Engineer: The target is a DUF1289 domain-containing protein from Halomonas kenyensis, possibly just one domain of it: MCSRIASPCVGLCSTTLGDPVCRGCQRTDEEITAWPGLSVRQRENRMAELDSLRVRVAGRFLRVVDEARLEEQMRRHRIRYRADQPALSRAVELLRVGRDRIREIGHYGLEPAAGAAGYSAAELHARMSEQLLEEASARRCNLHRDLSSSGCSRS

The starting binder is a nanobody, numbered sequentially along its chain: QVQLVESGGGLVRPGGSLRLSCAASGSIDDFYTMGWYRQAPGKQRELVARIFLFGNIDYADSVKGRFTISRDNAKNAVYLQMNSLKPEDTAVYYCNAEDEDIPGVQYWGQGTQVTVSS

Predicted structure:
Amino acid sequence: MCSRIASPCVGLCSTTLGDPVCRGCQRTDEEITAWPGLSVRQRENRMAELDSLRVRVAGRFLRVVDEARLEEQMRRHRIRYRADQPALSRAVELLRVGRDRIREIGHYGLEPAAGAAGYSAAELHARMSEQLLEEASARRCNLHRDLSSSGCSRS
Amino acid sequence: QVQLVESGGGLVRPGGSLRLSCAASGSIDDFYTMGWYRQAPGKQRELVARIFLFGNIDYADSVKGRFTISRDNAKNAVYLQMNSLKPEDTAVYYCNAEDEDIPGVQYWGQGTQVTVSS
Repeated sequence: MCSRIASPCVGLCSTTLGDPVCRGCQRTDEEITAWPGLSVRQRENRMAELDSLRVRVAGRFLRVVDEARLEEQMRRHRIRYRADQPALSRAVELLRVGRDRIREIGHYGLEPAAGAAGYSAAELHARMSEQLLEEASARRCNLHRDLSSSGCSRS
Repeated sequence: QVQLVESGGGLVRPGGSLRLSCAASGSIDDFYTMGWYRQAPGKQRELVARIFLFGNIDYADSVKGRFTISRDNAKNAVYLQMNSLKPEDTAVYYCNAEDEDIPGVQYWGQGTQVTVSS
């Protein structure tokens, strides 16, 4: 259950299963543990970092061609999003929830980016999830950069 | 263009069961909802059950625990299993779907009669 404290939580936290980063929200295990104790400014900064990561990854696979349409369909399907969340970051959550049901992403104000044409919603989500994990893991390593004995490896 | 075709209505004794089926045909994408409404003589049409594309389900209070709705997304079909039928369930049952692409656009079947009588 997500806290009432502002967070990017999507109701699934894979760090409780031992993952060093959450596959759903991209926060590190340390960030999730520390989140209730962060100041408002600290949480806003972390949210912006996570949104930037999602926008960068999702932009490789998707274009948002109608933001109002995306918002309406997310509200209609009761998919939560923040008012300040960028459209491509919202699209990550849309595909996570609907990946096995969506036949046509155009109904949600989305088009595939160049090189992603022909992929199903499930394949788009799977590819995005793989790259989100890679980038969230790299971000975690950068947050631990001064650990001289750290075992972070580049992939 | 979109046509909804119902089947499975009929005459049944109180306590009996029926299964209604509805399949969509035509140029079909996805439906935001599929479901069933009913109208008895002299009464307003009322929701019986509907199932949303992402799995949520609404039931009328009068049918909870007796009726079960299910959906086959691959076939664009919806089913209503009606158990423990009562005379009050007598009505014409209409299949309904709402378009996923265009909010508010609905499609209706022609209706199938369900009669629960001794």

What is the site like?

Analyst: It spans helices and loops. The target's R69, R76, R101 and R103 make it positively charged, while I79, V97 and I102 form a hydrophobic patch. All structures and binding outcomes here are predicted from models, not measured.

Engineer: The starting design is our reference, the best so far. Does a mutant with E to S at position 98 and D to Q at position 99 keep, gain or lose binding?

Analyst: It is predicted to lose heavily. In CDR3, E98 forms a salt bridge with the target's R76, and the backbone of D99 hydrogen-bonds to that arginine. The mutant has no reliable docked structure. Removing two acids beside a positive surface may be the cause.

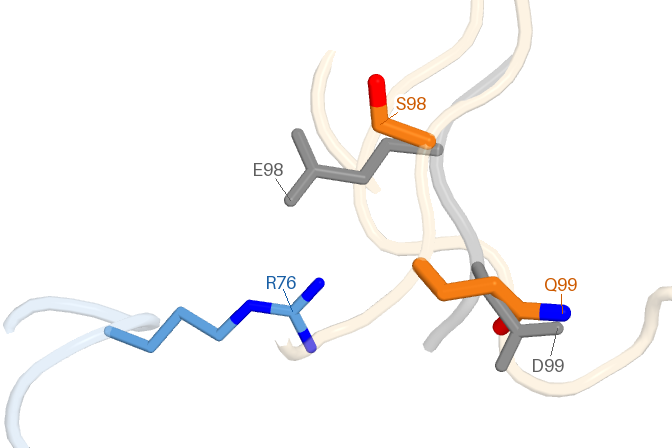
Positions 98 (E to S) and 99 (D to Q) overlaid on the reference pose near the target's R76, with old side chains gray, new ones orange and target residues blue. These views use one predicted model apiece and draw its polar contacts as dashes; the description keeps to bonds found in a majority of the models.

Engineer: Do E to F at position 100 and P to L at position 103 improve affinity?

Analyst: No, predicted affinity drops sharply. In CDR3, E100 pairs with the target's R76 and hydrogen-bonds to H77 and Y108, while P103 rests against R76. Phenylalanine cannot make those polar side-chain bonds, but with no dependable model of the complex, neither substitution can be singled out.

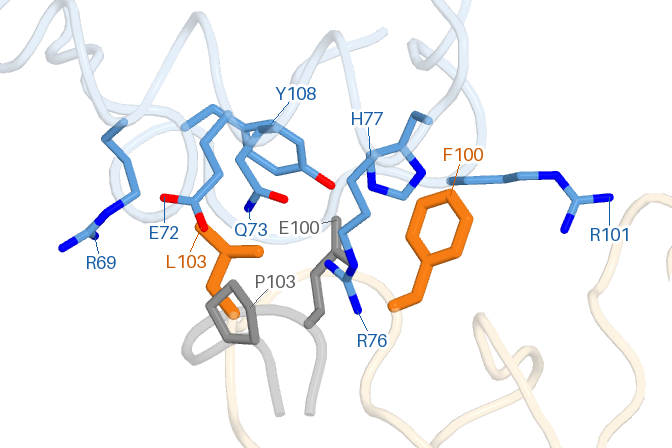
Positions 100 (E to F) and 103 (P to L) near the target's R76, H77 and Y108.

Engineer: Are L to I at position 53 and E to Q at position 100 an improvement on the reference?

Analyst: No, a large predicted step backward, with the placement uncertain. L53 in CDR2 lies against the target's H77 and R101. Isoleucine branches nearer the backbone and may fit differently, while glutamine gives up the charge pairing with R76.

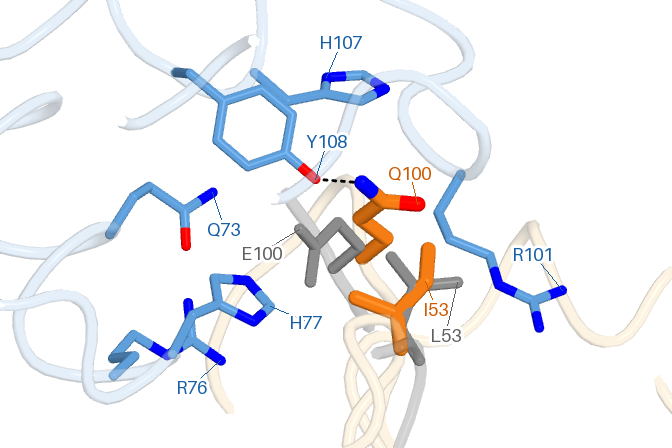
Positions 53 (L to I) and 100 (E to Q) near the target's R76, H77 and R101.

Engineer: Do L to W at position 53 and D to E at position 101 help or hurt?

Analyst: They hurt badly in the prediction, and no trustworthy binding mode emerges. Tryptophan may crowd the target's H77 and R101. Glutamate keeps the charge that CDR3's D101 offers the target's R69, but on a longer side chain.

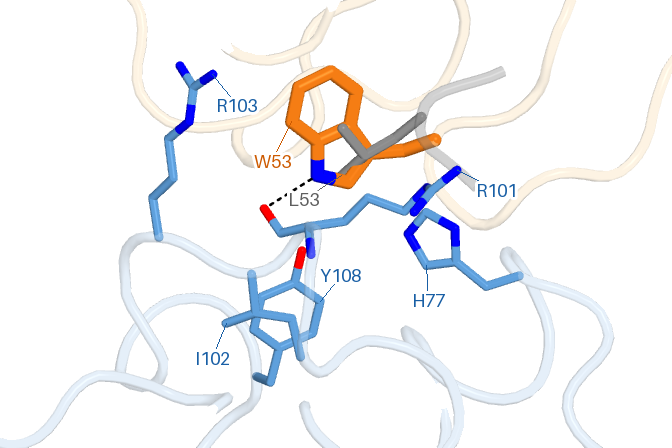
Position 53 (L to W) near the target's H77, R101 and R103.

Engineer: What happens to binding with D to E at position 29 and Y to W at position 32?

Analyst: It is expected to weaken. In CDR1, either acid only grazes the target, and W32 repeats tyrosine's contacts with R76 and H77. Elsewhere, the binder's E98 loses its salt bridge to R76, and D30 and E100 lose hydrogen bonds. The larger ring may be nudging the loops.

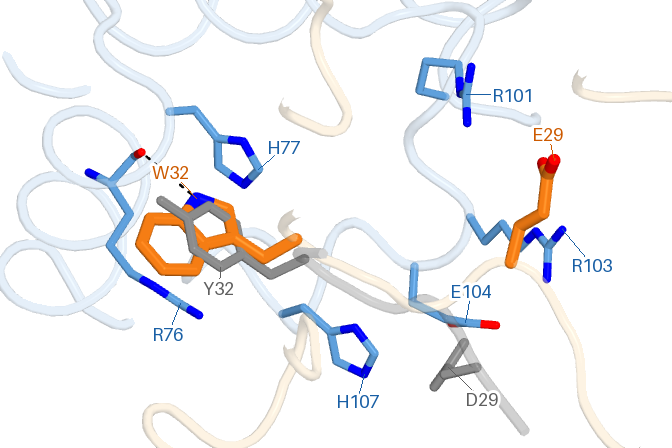
Positions 29 (D to E) and 32 (Y to W) near the target's R76, H77 and R103.

Engineer: Does affinity rise with Y to L at position 32 and P to L at position 103?

Analyst: Yes, predicted affinity rises greatly, and this mutant becomes the reference. L32 gives up tyrosine's hydrogen bond to the target's R76 backbone but still nestles against R76 and H77. L103 touches R76 as proline does. The binder's F52 now meets the target's R78, and D29 meets R103. A smaller residue at 32 may let the loops settle better, though both substitutions could contribute.

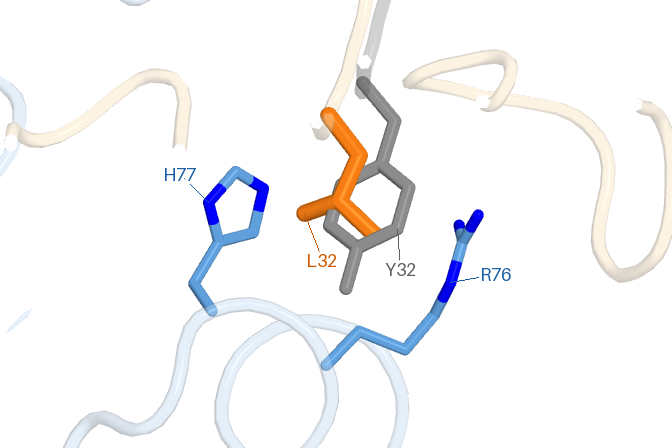
Position 32 (Y to L) beside the target's R76 and H77.

Engineer: Do E to F at position 100 and I to E at position 102 beat this reference?

Analyst: No, they are predicted to be roughly equal, so the reference stays. F100 trades glutamate's contacts with the target's H107 for packing against H77, R101 and I102. E102 in CDR3 goes from isoleucine's marginal contact to leaning on H107. Meanwhile the binder's L53 and F54 lose H77, so gains and losses may cancel.

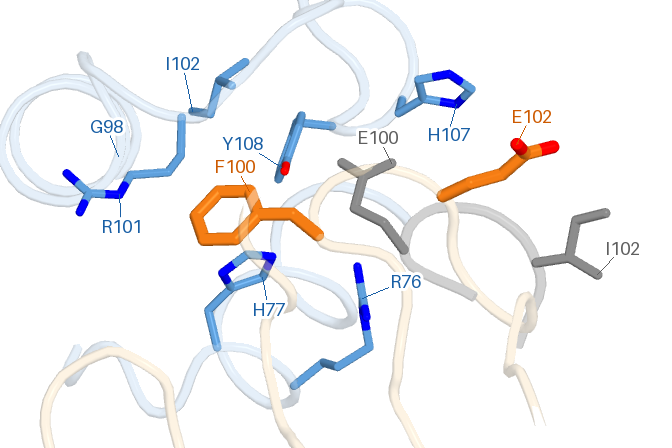
Positions 100 (E to F) and 102 (I to E) near the target's H77, R101 and H107.

Engineer: Are D to N at position 29 and D to V at position 58 helpful or harmful?

Analyst: Harmful, by prediction. N29 no longer rests on the target's R103 and only brushes H107. In CDR2, valine cannot replace the salt bridge from D58 to the target's R78. Both remove negative charge near arginines, a plausible cost.

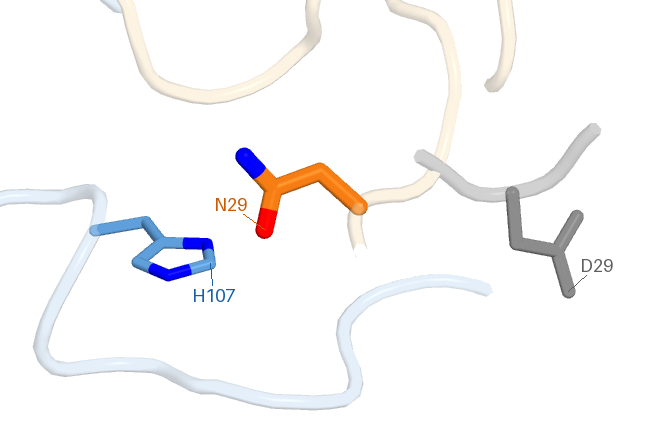
Position 29 (D to N) near the target's H107, with the old binder overlaid on the new pose.

Engineer: Is binding kept, gained or lost with E to N at position 100 and L to P at position 103?

Analyst: A gain is predicted, making this the reference, with L32, N100 and the original P103. E100 has no salt bridge to the target's R76 in the outgoing reference, so its charge may matter little. The shorter, neutral N100 keeps the backbone bonds to Q73 and R76 and hydrogen-bonds to H77 and Y108, in place of H107 and Y108. Proline still touches R76 and may stiffen CDR3. The credit cannot be divided.

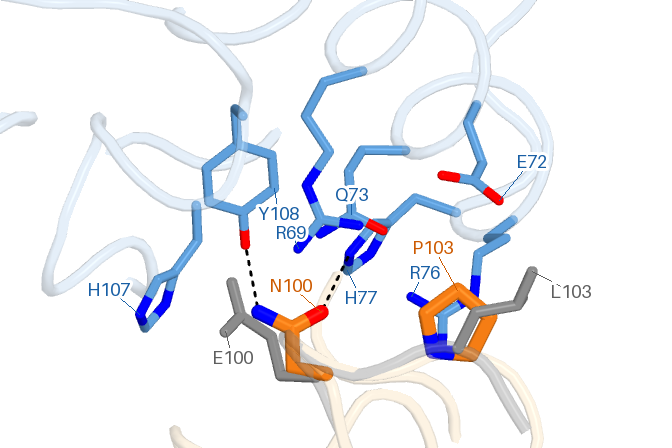
Positions 100 (E to N) and 103 (L to P) near the target's R76, H77 and Y108.

Engineer: Do N to T at position 56 and N to L at position 100 raise affinity?

Analyst: No, modelled affinity falls. Position 56 in CDR2 goes from slight contact to nothing lasting. L100 keeps the backbone bond to the target's R76 but loses those to Q73, H77 and Y108. That probably outweighs new salt bridges from the binder's D29 to R101 and R103.

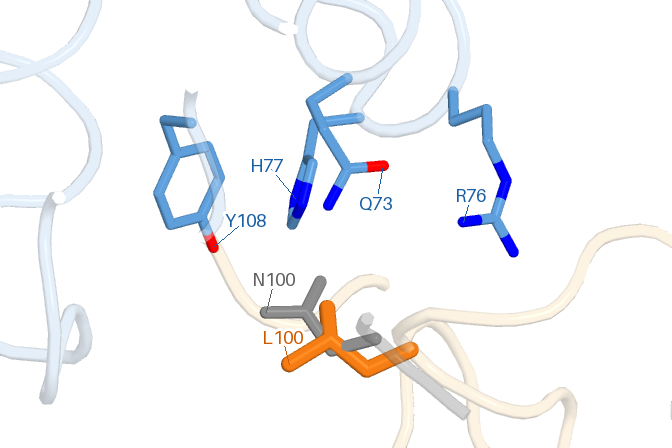
Position 100 (N to L) near the target's Q73, R76, H77 and Y108.

Engineer: Is a mutant with D to N at position 30 and F to P at position 54 a step forward?

Analyst: No, it is computed to be far worse, with no convincing pose. D30 in CDR1 forms a salt bridge with the target's R103, and F54 in CDR2 fills the patch around I79, L94, V97 and I102. Asparagine lacks the charge, and proline probably leaves that patch uncovered while bending the loop.

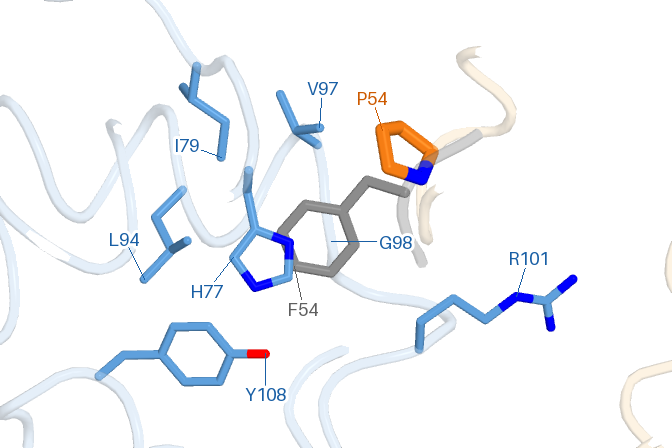
Position 54 (F to P) overlaid on the reference pose near the target's I79, L94 and V97.

Engineer: Do D to L at position 101 and I to E at position 102 help or hurt?

Analyst: Neither, in the prediction, and the reference stands. L101 loses the salt bridge to the target's R69 but keeps its backbone bond there and its packing against H107. Position 102 only skims R76 either way. That salt bridge seems dispensable, at least with an acid added next door.

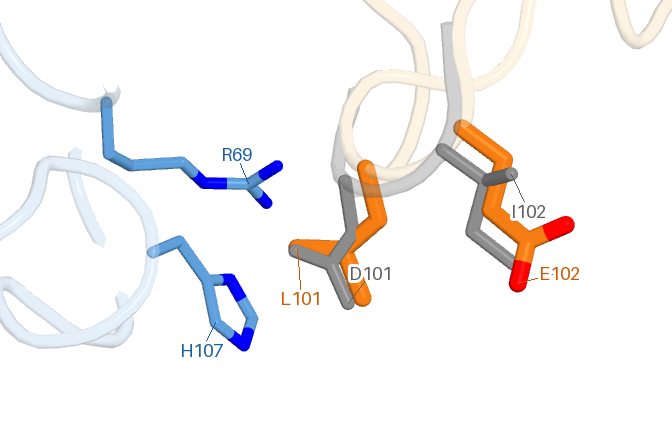
Positions 101 (D to L) and 102 (I to E) near the target's R69 and H107.

Engineer: How does binding respond to L to Y at position 32 and F to Y at position 52?

Analyst: A large loss is expected. Y32 regains its hydrogen bond to the target's R76 backbone, and Y52 in CDR2 adds one to R78, which phenylalanine only lies against. But the binder's D58 loses its salt bridge to R78. The new hydroxyl may compete for that arginine, and a ring at 32 may again fit less well.

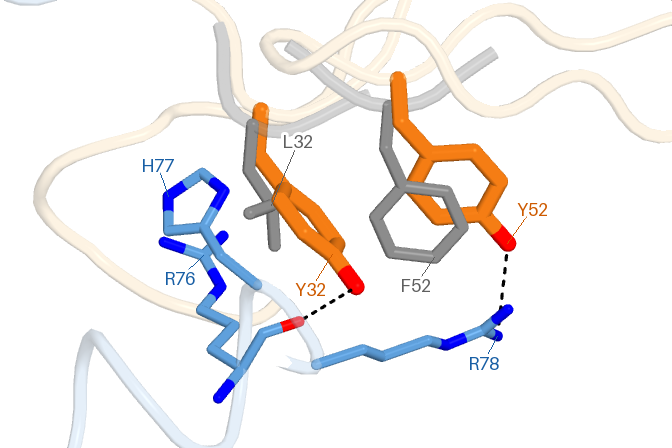
Positions 32 (L to Y) and 52 (F to Y) near the target's R76, H77 and R78.

Engineer: Is affinity higher with L to F at position 32 and N to F at position 100?

Analyst: No, predicted affinity is much lower. F32 keeps the target's H77 but loses R76. F100 spreads over H77, R101, I102 and Y108, while the binder shifts and its L53 and F54 leave H77. Since F100 is tolerated alongside L32 and E102, the two rings together may be too bulky.

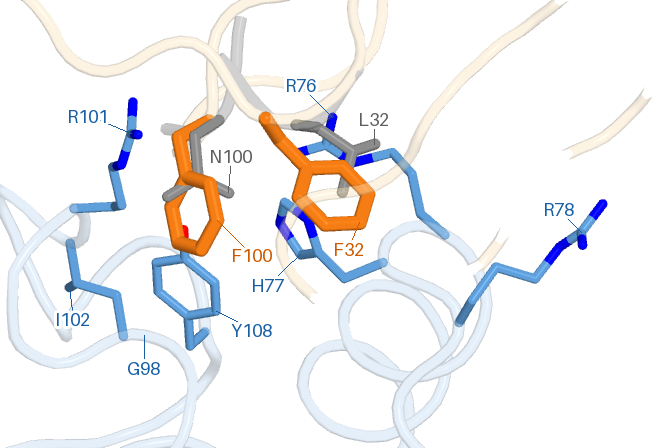
Positions 32 (L to F) and 100 (N to F) near the target's R76, H77 and Y108, with the old binder overlaid on the new pose.

Engineer: Do L to R at position 53 and D to E at position 58 improve on the reference?

Analyst: No, they are a big predicted setback. E58 preserves the salt bridge to the target's R78. R53 keeps leucine's packing and adds a hydrogen bond to the R101 backbone, but brings positive charge close to the target's R103. The binder's N100 also loses its bonds to Q73, H77 and Y108. Repulsion may be unsettling the interface.

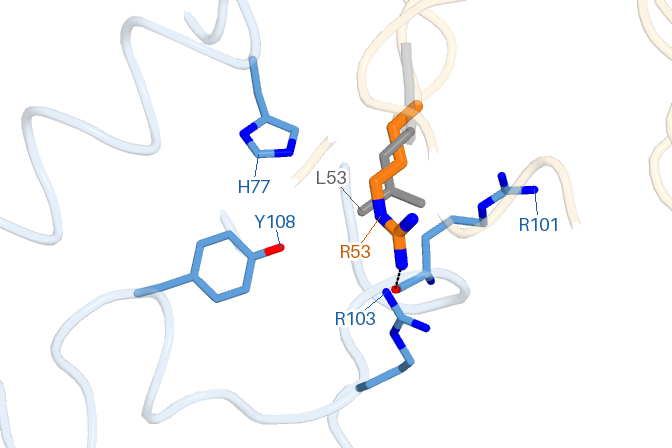
Position 53 (L to R) near the target's H77, R101 and R103.

Engineer: Which design is best overall?

Analyst: The one carrying Y to L at position 32 and E to N at position 100. It is predicted to bind far better than the start, with a confidently modelled interface: QVQLVESGGGLVRPGGSLRLSCAASGSIDDFLTMGWYRQAPGKQRELVARIFLFGNIDYADSVKGRFTISRDNAKNAVYLQMNSLKPEDTAVYYCNAEDNDIPGVQYWGQGTQVTVSS

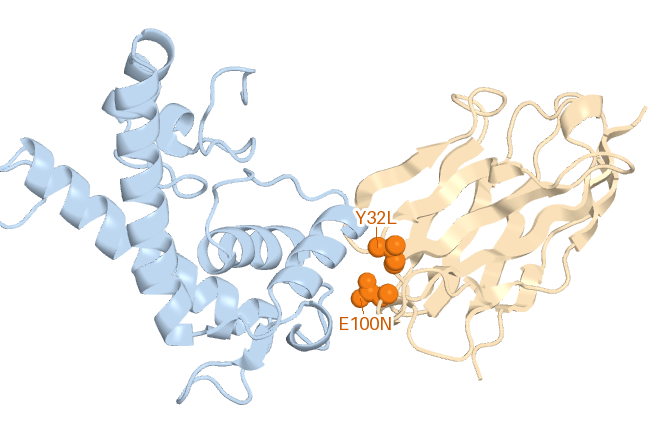
The final complex, with the target pale blue, the binder pale orange and the changed side chains as orange spheres.

Engineer: What does this target want from a binder?

Analyst: The predictions favor an aromatic F54 in the hydrophobic patch, flanked by F52 and L53, and a compact, nonpolar L32 against the target's R76 and H77. They favor a small polar residue at 100 that hydrogen-bonds to H77 and Y108, with the CDR3 backbone holding R76. The binder's acids D30, D58 and E98 meet the target's R103, R78 and R76, while positions 101 to 103 look more forgiving.

The predictions discourage rings at 32, proline at 54, bulk or positive charge at 53, and neutralizing those acids. Because substitutions come in pairs, each preference is an inference, and an extra hydrogen bond can still come with weaker predicted binding when neighboring contacts are lost.